A minibinder and its variants against a response regulator

The starting design was a 66-residue minibinder that sat against its target, a response regulator, with its second strand paired to a target strand and its second helix lying over a neighbouring target helix.

Target sequence: MCKTLMIDDNPIEHLIMQKLFDHYEVFEDTAHTLDGSTIISFLEENHQDLSVLPDVIFLDLHMPYSGWQFLTDLEHLMPSLHKQPDVFIVSSSIDYRDKQRANEFSAVKGFISKPLPKQKLDEIVGIYLPNKIMAN

Starting binder: MPLRRLSPREFRRLARRMQRIMRRSGGRVRVLPGRLVSFTIRRSDPAQRRAGLELIEIFLDVAAAQ

This is the structural model for those sequences.
């Protein structure tokens, strides 16, 4: 089972994403948080527990505890995690330099402009849910 | 941060409400003092799906309040 985690300080973005997952019937188990710093503590406390560690993280950049700070802290924690999450940045940024900077983090597997398009969701689903066929 | 605008008493009341909602559905919400950590939605479970969307709506209401 793919464990998904969404980190975004805007509750509207959580509603949009969960409705998207519900509509296409993807990602059975999603955890939602408005505060990425508490997630770093959670991962550190549960670093050996494969049943609660996320497989996929959808990460916003523009938060008080920024997505860049989350990625920095995650990178330091990665060697101790018994399962390494893949991070997909979902951002309103159109700055080419943000995309280049994101590639400097080994956990980052994609940089996606908001809103998350169906085509990008389908690509991600194909990696983690290879038997899933998205409607429409 | 919407949750940091609440008094400690208001936050504790909100946290208890959220925990009650998730517990009824068999879901979980993780809370530290003064901070919401996370809540989980199991999409195929109608009760957890409803509870998770209800929590998101509560956050929207808190964010809209000044």
């Amino acid at each position: 089972m793919c464990k998904t985690l969404m980190i975004d300080d805007n509750p509207i973005e959580h509603l949009i994403m969960q409705k998207l997952f519900d509509h296409y019937e993807v990602f059975e188990d999603t955890a939602h948080t408005l505060d990425g710093s508490t997630i770093i503590s959670f991962l550190e406390e549960n670093h050996q527990d494969l049943s609660v560690l996320p497989d996929v993280i959808f990460l916003d950049l523009h938060m008080p505890y920024s997505g860049w700070q989350f990625l920095t802290d995650l990178e330091h924690l990665m060697p101790s995690l018994h399962k390494q999450p893949d991070v997909f940045i979902v951002s309103s940024s159109i700055d080419y330099r943000d995309k280049q900077r994101a590639n400097e983090f080994s956990a980052v597997k994609g940089f996606i402009s908001k809103p998350l398009p169906k085509q990008k969701l389908d690509e991600i689903v194909g990696i983690y849910l290879p038997n899933k066929i998205m409607a429409n | 941060m919407p949750l940091r605008r609440l008094s400690p008493r208001e936050f504790r009341r909100l946290a208890r409400r959220m925990q009650r909602i998730m517990r009824r559905s068999g879901g979980r919400v993780r809370v530290l003092p003064g901070r919401l950590v996370s809540f989980t939605i199991r999409r195929s479970d109608p009760a957890q799906r409803r509870a998770g969307l209800e929590l998101i709506e509560i956050f929207l209401d808190v964010a809209a309040a000044q």

Each effect rests on a model's rating of the predicted interface, so structures and outcomes alike were computed, not measured.

Along the binder's second strand, V37, F39 and I41 made backbone hydrogen bonds to target T33, H32 and T30. In the following loop, R43 and S44 met an acidic stretch around target E28. The second helix presented R49 to target D22, then laid L53, I56, F59 and L60 across target Q18, L15, H14, I12, P11 and L34. Elsewhere, binder R30 and R35 formed salt bridges with target E45 and D35. All mutations were in the binder, and each variant was compared with the parent sequence, meaning the best design up to that point.

R49→M, in the second helix, scored far below the parent sequence. The arginine had packed against target D22 and formed a salt bridge with it, whereas the variant could not be placed reliably on the target. Methionine keeps much of the length but none of the charge, which suggests that the charge mattered here.

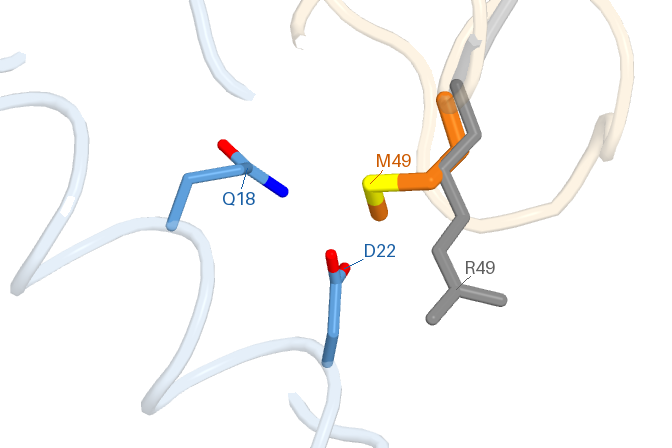
R49→M near target Q18 and D22, with the variant laid onto the parent's pose (old side chain gray, new one orange, target residues blue). These views use one predicted model apiece and draw its polar contacts as dashes; only those that persist from model to model count as bonds in the text.

With R43→V, in the loop after the second strand, predicted binding was sharply reduced. R43 had lain against target D22, E25, V26 and E28, hydrogen bonding to the backbone there and pairing with the charge of E28. No convincing complex emerged with valine. It may have been too short to cover this loop, though the result did not show which of the arginine's roles mattered.

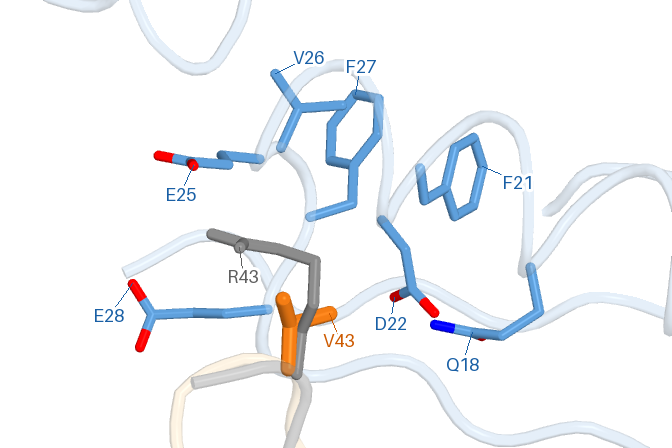
R43→V with target Q18, F21, D22 and E25 through E28.

The combination of R30→N, F39→Y and R49→G was strongly disfavored by the calculation. It removed the arginines that paired with target E45 and D22 and added a hydroxyl to the ring resting on target H32, and the binder's position became uncertain. Glycine also tends to destabilize a helix. The change at 49 was a plausible cause, given the methionine result, but its share could not be separated.

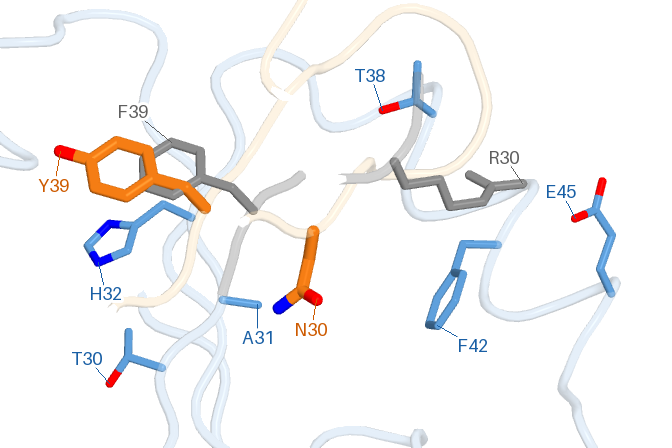
F39→Y and R30→N, laid onto the parent's pose, near target H32, T38, F42 and E45.

A variant carrying R42→K, R43→L and R49→N was much less likely to bind, by the model. The original arginines had faced the acidic surface from target D22 to E28, and of their replacements only lysine kept a positive charge. Poorer charge complementarity is one reading, but there was no dependable structure to check it against.

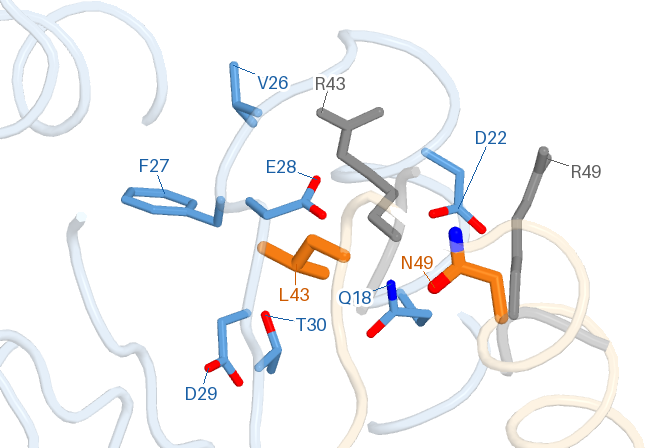
R43→L and R49→N, laid onto the parent's pose, near target Q18, D22 and V26 through T30.

When S44→E, L53→Y and L60→F were made together, the modelled interaction got much weaker. S44 had hydrogen bonded to target E28, L53 had rested on target Q18, and L60 had covered target P11 and I12. Glutamate could have repelled E28, and either aromatic ring could have crowded the helix contact. The variant found no settled orientation, so these remained possibilities.

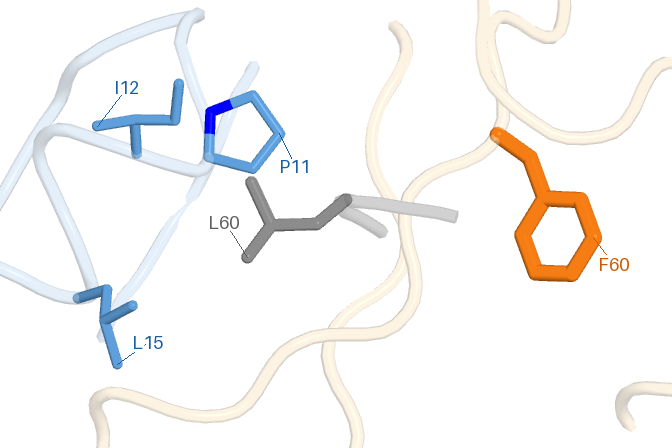
L60→F, laid onto the parent's pose, beside target P11, I12 and L15.

L36→Y, T40→Y and S44→K together scored far below the parent sequence. In the second strand, L36 had only grazed target T33, D35 and T38, and T40 had brushed target D29 through A31. The variant put bulky rings at both places and replaced the serine bonded to target E28. It could not be positioned with any confidence, and no single mutation could be blamed.

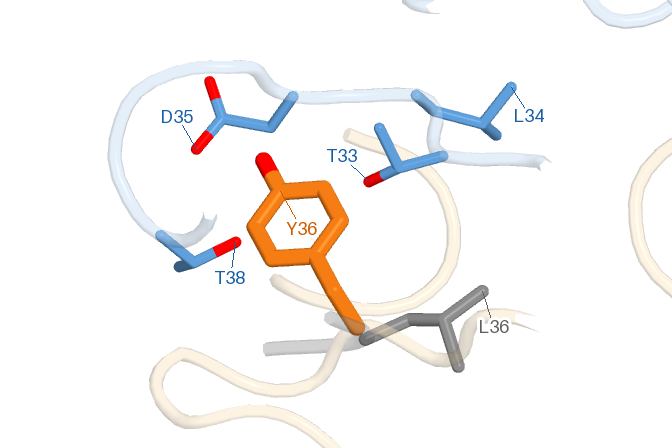
L36→Y with target T33, L34, D35 and T38.

With L60→I, late in the second helix, predicted binding was greatly improved. Leucine had contacted target P11 and I12, and isoleucine kept both while also reaching target L15. The two side chains are the same size, so branching closer to the backbone probably fitted this hydrophobic patch better. Further away, binder L3 gained a backbone hydrogen bond with target D9, and binder R30 lost its salt bridge to target E45. This variant became the parent sequence.

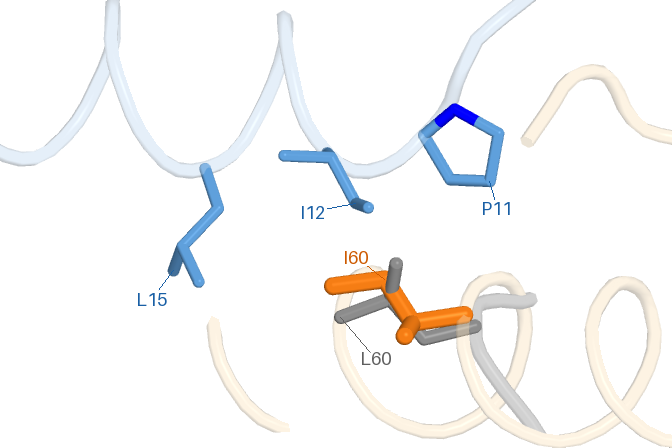
L60→I with target P11, I12 and L15.

The set M1→N, S38→L and F59→L was favored by the calculation. S38 had hardly met the target, whereas L38 packed against target I39 and F42, a natural setting for leucine. L59 kept the phenylalanine's contacts with target P11 and L34. At the binder's N-terminus, contacts with target D9 and N10 were lost, P2 replaced L3 against target L34, and R4 formed a salt bridge with target D35. Binder L32 also reached target F42. The added hydrophobic packing is an appealing explanation, but no mutation was tested alone. All three were carried forward.

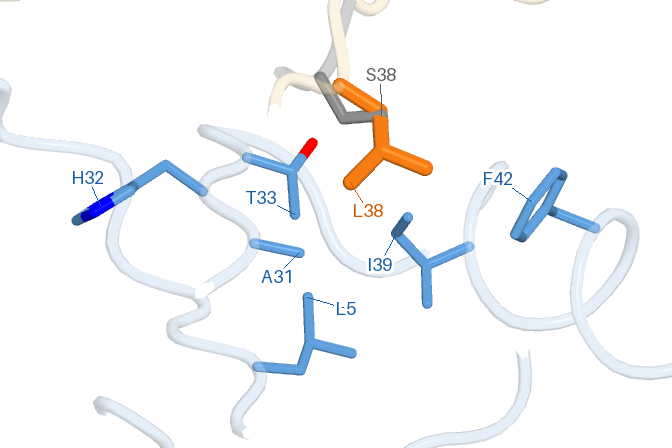
S38→L among target L5, A31, H32, T33, I39 and F42.

T40→L made the design much less likely to bind, by the model. In the new parent sequence, T40 lay against target D29 and T30, and with leucine there was no trustworthy placement. Threonine is small, polar and well suited to a strand, so a larger, greasy side chain may have been a poor match beside the aspartate.

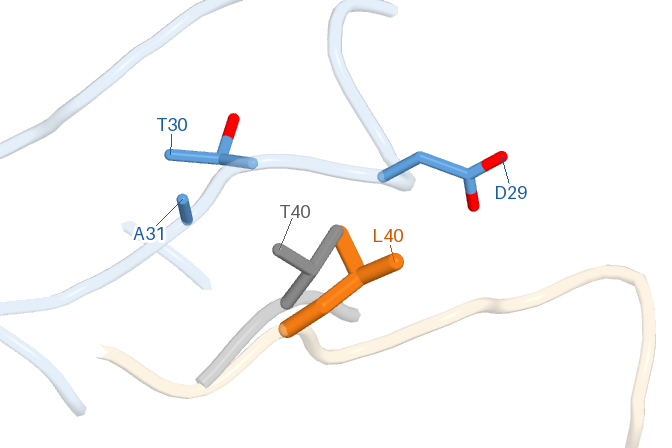
T40→L with target D29, T30 and A31.

F39→G, in the middle of the paired strand, greatly weakened the modelled interaction. F39 had both packed against target H32 and hydrogen bonded to its backbone, while glycine only skimmed target T30 through H32. The backbone bond passed to binder L38, as though the strand had slipped, and binder L32 came away from target F42. A regained salt bridge from binder R35 to target D35 did not compensate. The ring probably helped hold the strands in register.

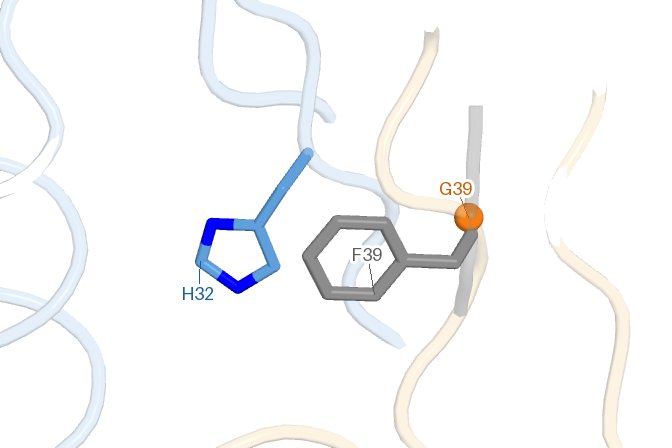
F39→G beside target H32.

R43→I left predicted binding essentially unchanged. Isoleucine still packed against target E25, V26 and E28 and kept the backbone pairing with E28. It gave up the contact with target D22 and the hydrogen bonds to E25 and V26, but also removed a positive charge close to target K132, so losses and relief may have balanced. Arginine was evidently dispensable in this background. The earlier valine was smaller and was tried in a different parent, and either difference could explain the contrast. The parent sequence kept R43.

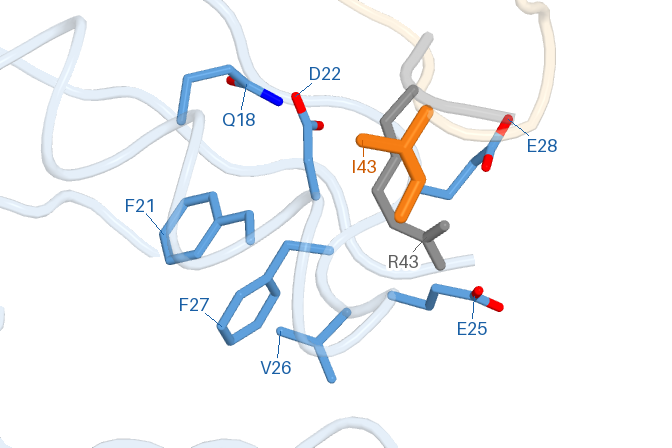
R43→I with target Q18, F21, D22 and E25 through E28.

L53→G was heavily disfavored by the calculation. The leucine had leaned on target Q18 from the second helix, and without it the binder had no well-defined place on the target. Glycine both removes that packing and makes a helix less stable, and either effect could have contributed.

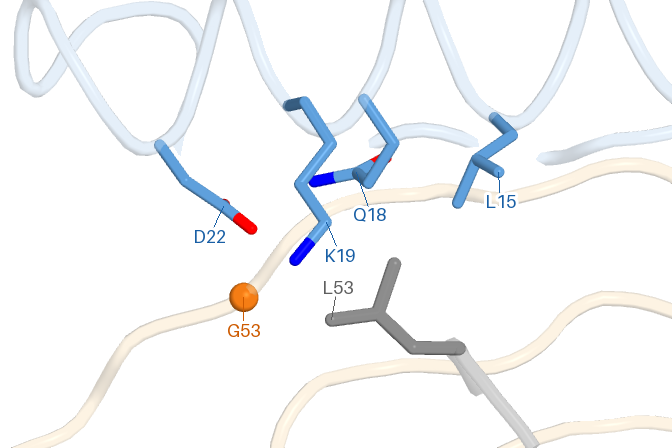
L53→G, laid onto the parent's pose, near target L15, Q18, K19 and D22.

P33→W, in the loop between the binder's strands, scored far below the parent sequence. The proline's backbone had hydrogen bonded to target T38. Tryptophan made no consistent contact, and the whole binder sat differently. Proline may have shaped the loop leading into the paired strand, but the contacts alone did not explain the move.

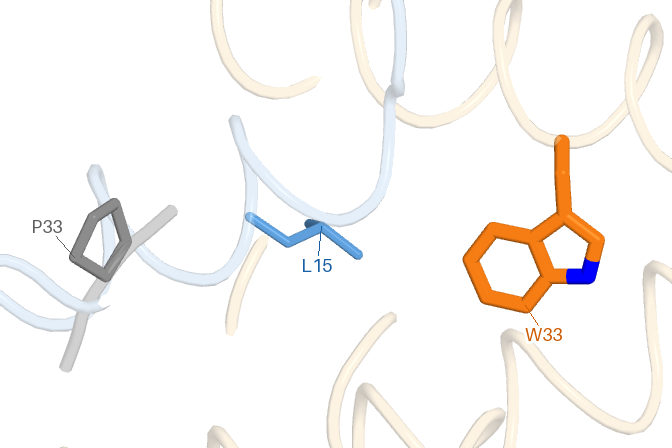
P33→W with target L15, the old binder laid onto the new pose.

With I56→W, in the second helix, predicted binding was reduced. Isoleucine had sat on target H14 and L15, and tryptophan extended this to target P11 and H32. Binder R42 and R43 also gained salt bridges to target D29 and E28. However, binder R49 and L53 lost their packing on target D22 and Q18, suggesting that the large ring made its own contacts by propping up the earlier part of the helix.

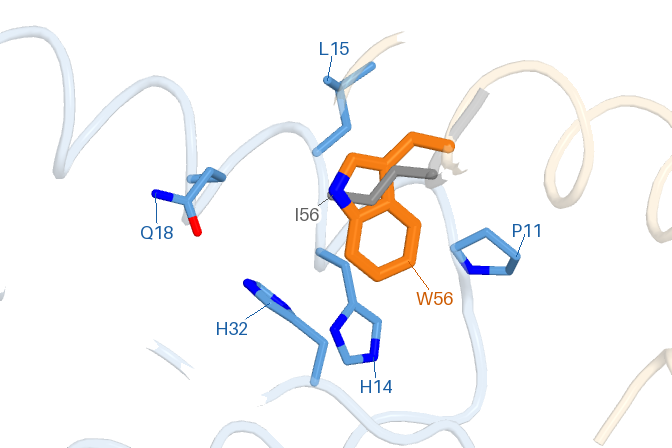
I56→W among target P11, H14, L15, Q18 and H32.

After I41→K, the modelled interaction became far weaker. I41 had packed against target Q18 and H32 while its backbone paired with target T30. Lysine exchanged these for a salt bridge with target D22, and along the strand binder V37 lost its hydrogen bond to target T33 and binder T40 left target D29. A hydrophobic side chain here seemed to seat the strand in a way that an ion pair could not.

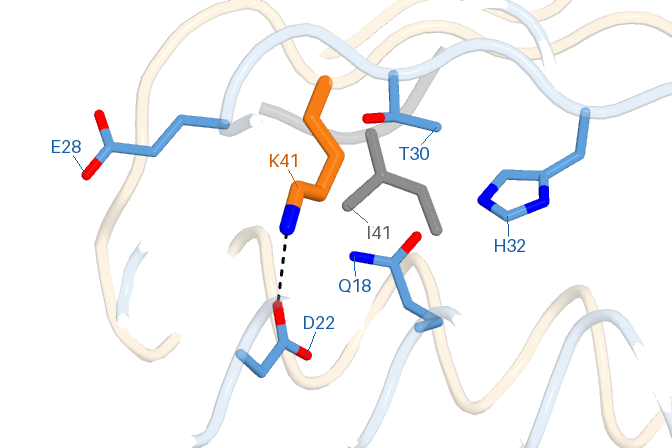
I41→K with target Q18, D22, E28, T30 and H32.

L36→S, at the start of the second strand, made the design more likely to bind, by the model. Leucine had by now been lying against target D35, T38 and I39, whereas serine packed only against T38 and hydrogen bonded to it. Binder P33 lost its own bond to that threonine, and binder N1 gained packing and a hydrogen bond with target D35. A small hydroxyl side chain plausibly suited this polar spot better, and the mutation was kept.

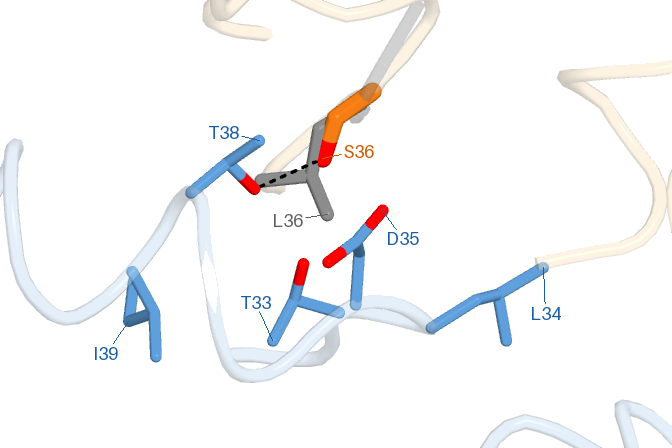
L36→S with target T33, L34, D35, T38 and I39.

The best design overall carried M1→N, L36→S, S38→L, F59→L and L60→I. It scored far above the start, and its interface was predicted with confidence.

Final binder: NPLRRLSPREFRRLARRMQRIMRRSGGRVRVLPGRSVLFTIRRSDPAQRRAGLELIEILIDVAAAQ

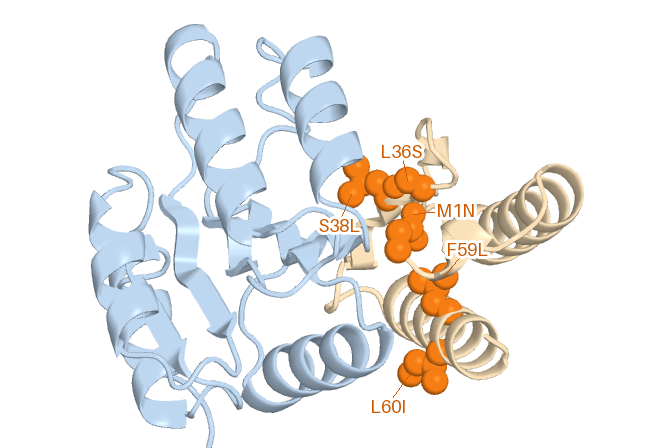
The final complex, with the target pale blue, the binder pale orange and the side chains that differ from the start as orange spheres.

Against this target, the predictions favored a binder strand paired with target T30 through T33, held by phenylalanine at 39 and isoleucine at 41, with threonine between them. They preferred a small hydrogen-bonding residue at 36 beside target T38 and, as part of a combined change, leucine at 38 against target I39 and F42. On the binder's helix they favored medium-sized aliphatic side chains at 53, 56 and 60, especially isoleucine at 60 over target P11, I12 and L15, together with arginine at 49 facing target D22. Position 43, against the target loop around E28, accepted either arginine or isoleucine in a later parent. The calculations argued against glycine at 39 or 53, lysine at 41, leucine at 40, an uncharged residue at 49, and tryptophan at 33 or 56. Extra bulk or a new salt bridge brought no predicted benefit when it cost the strand or helix its existing fit.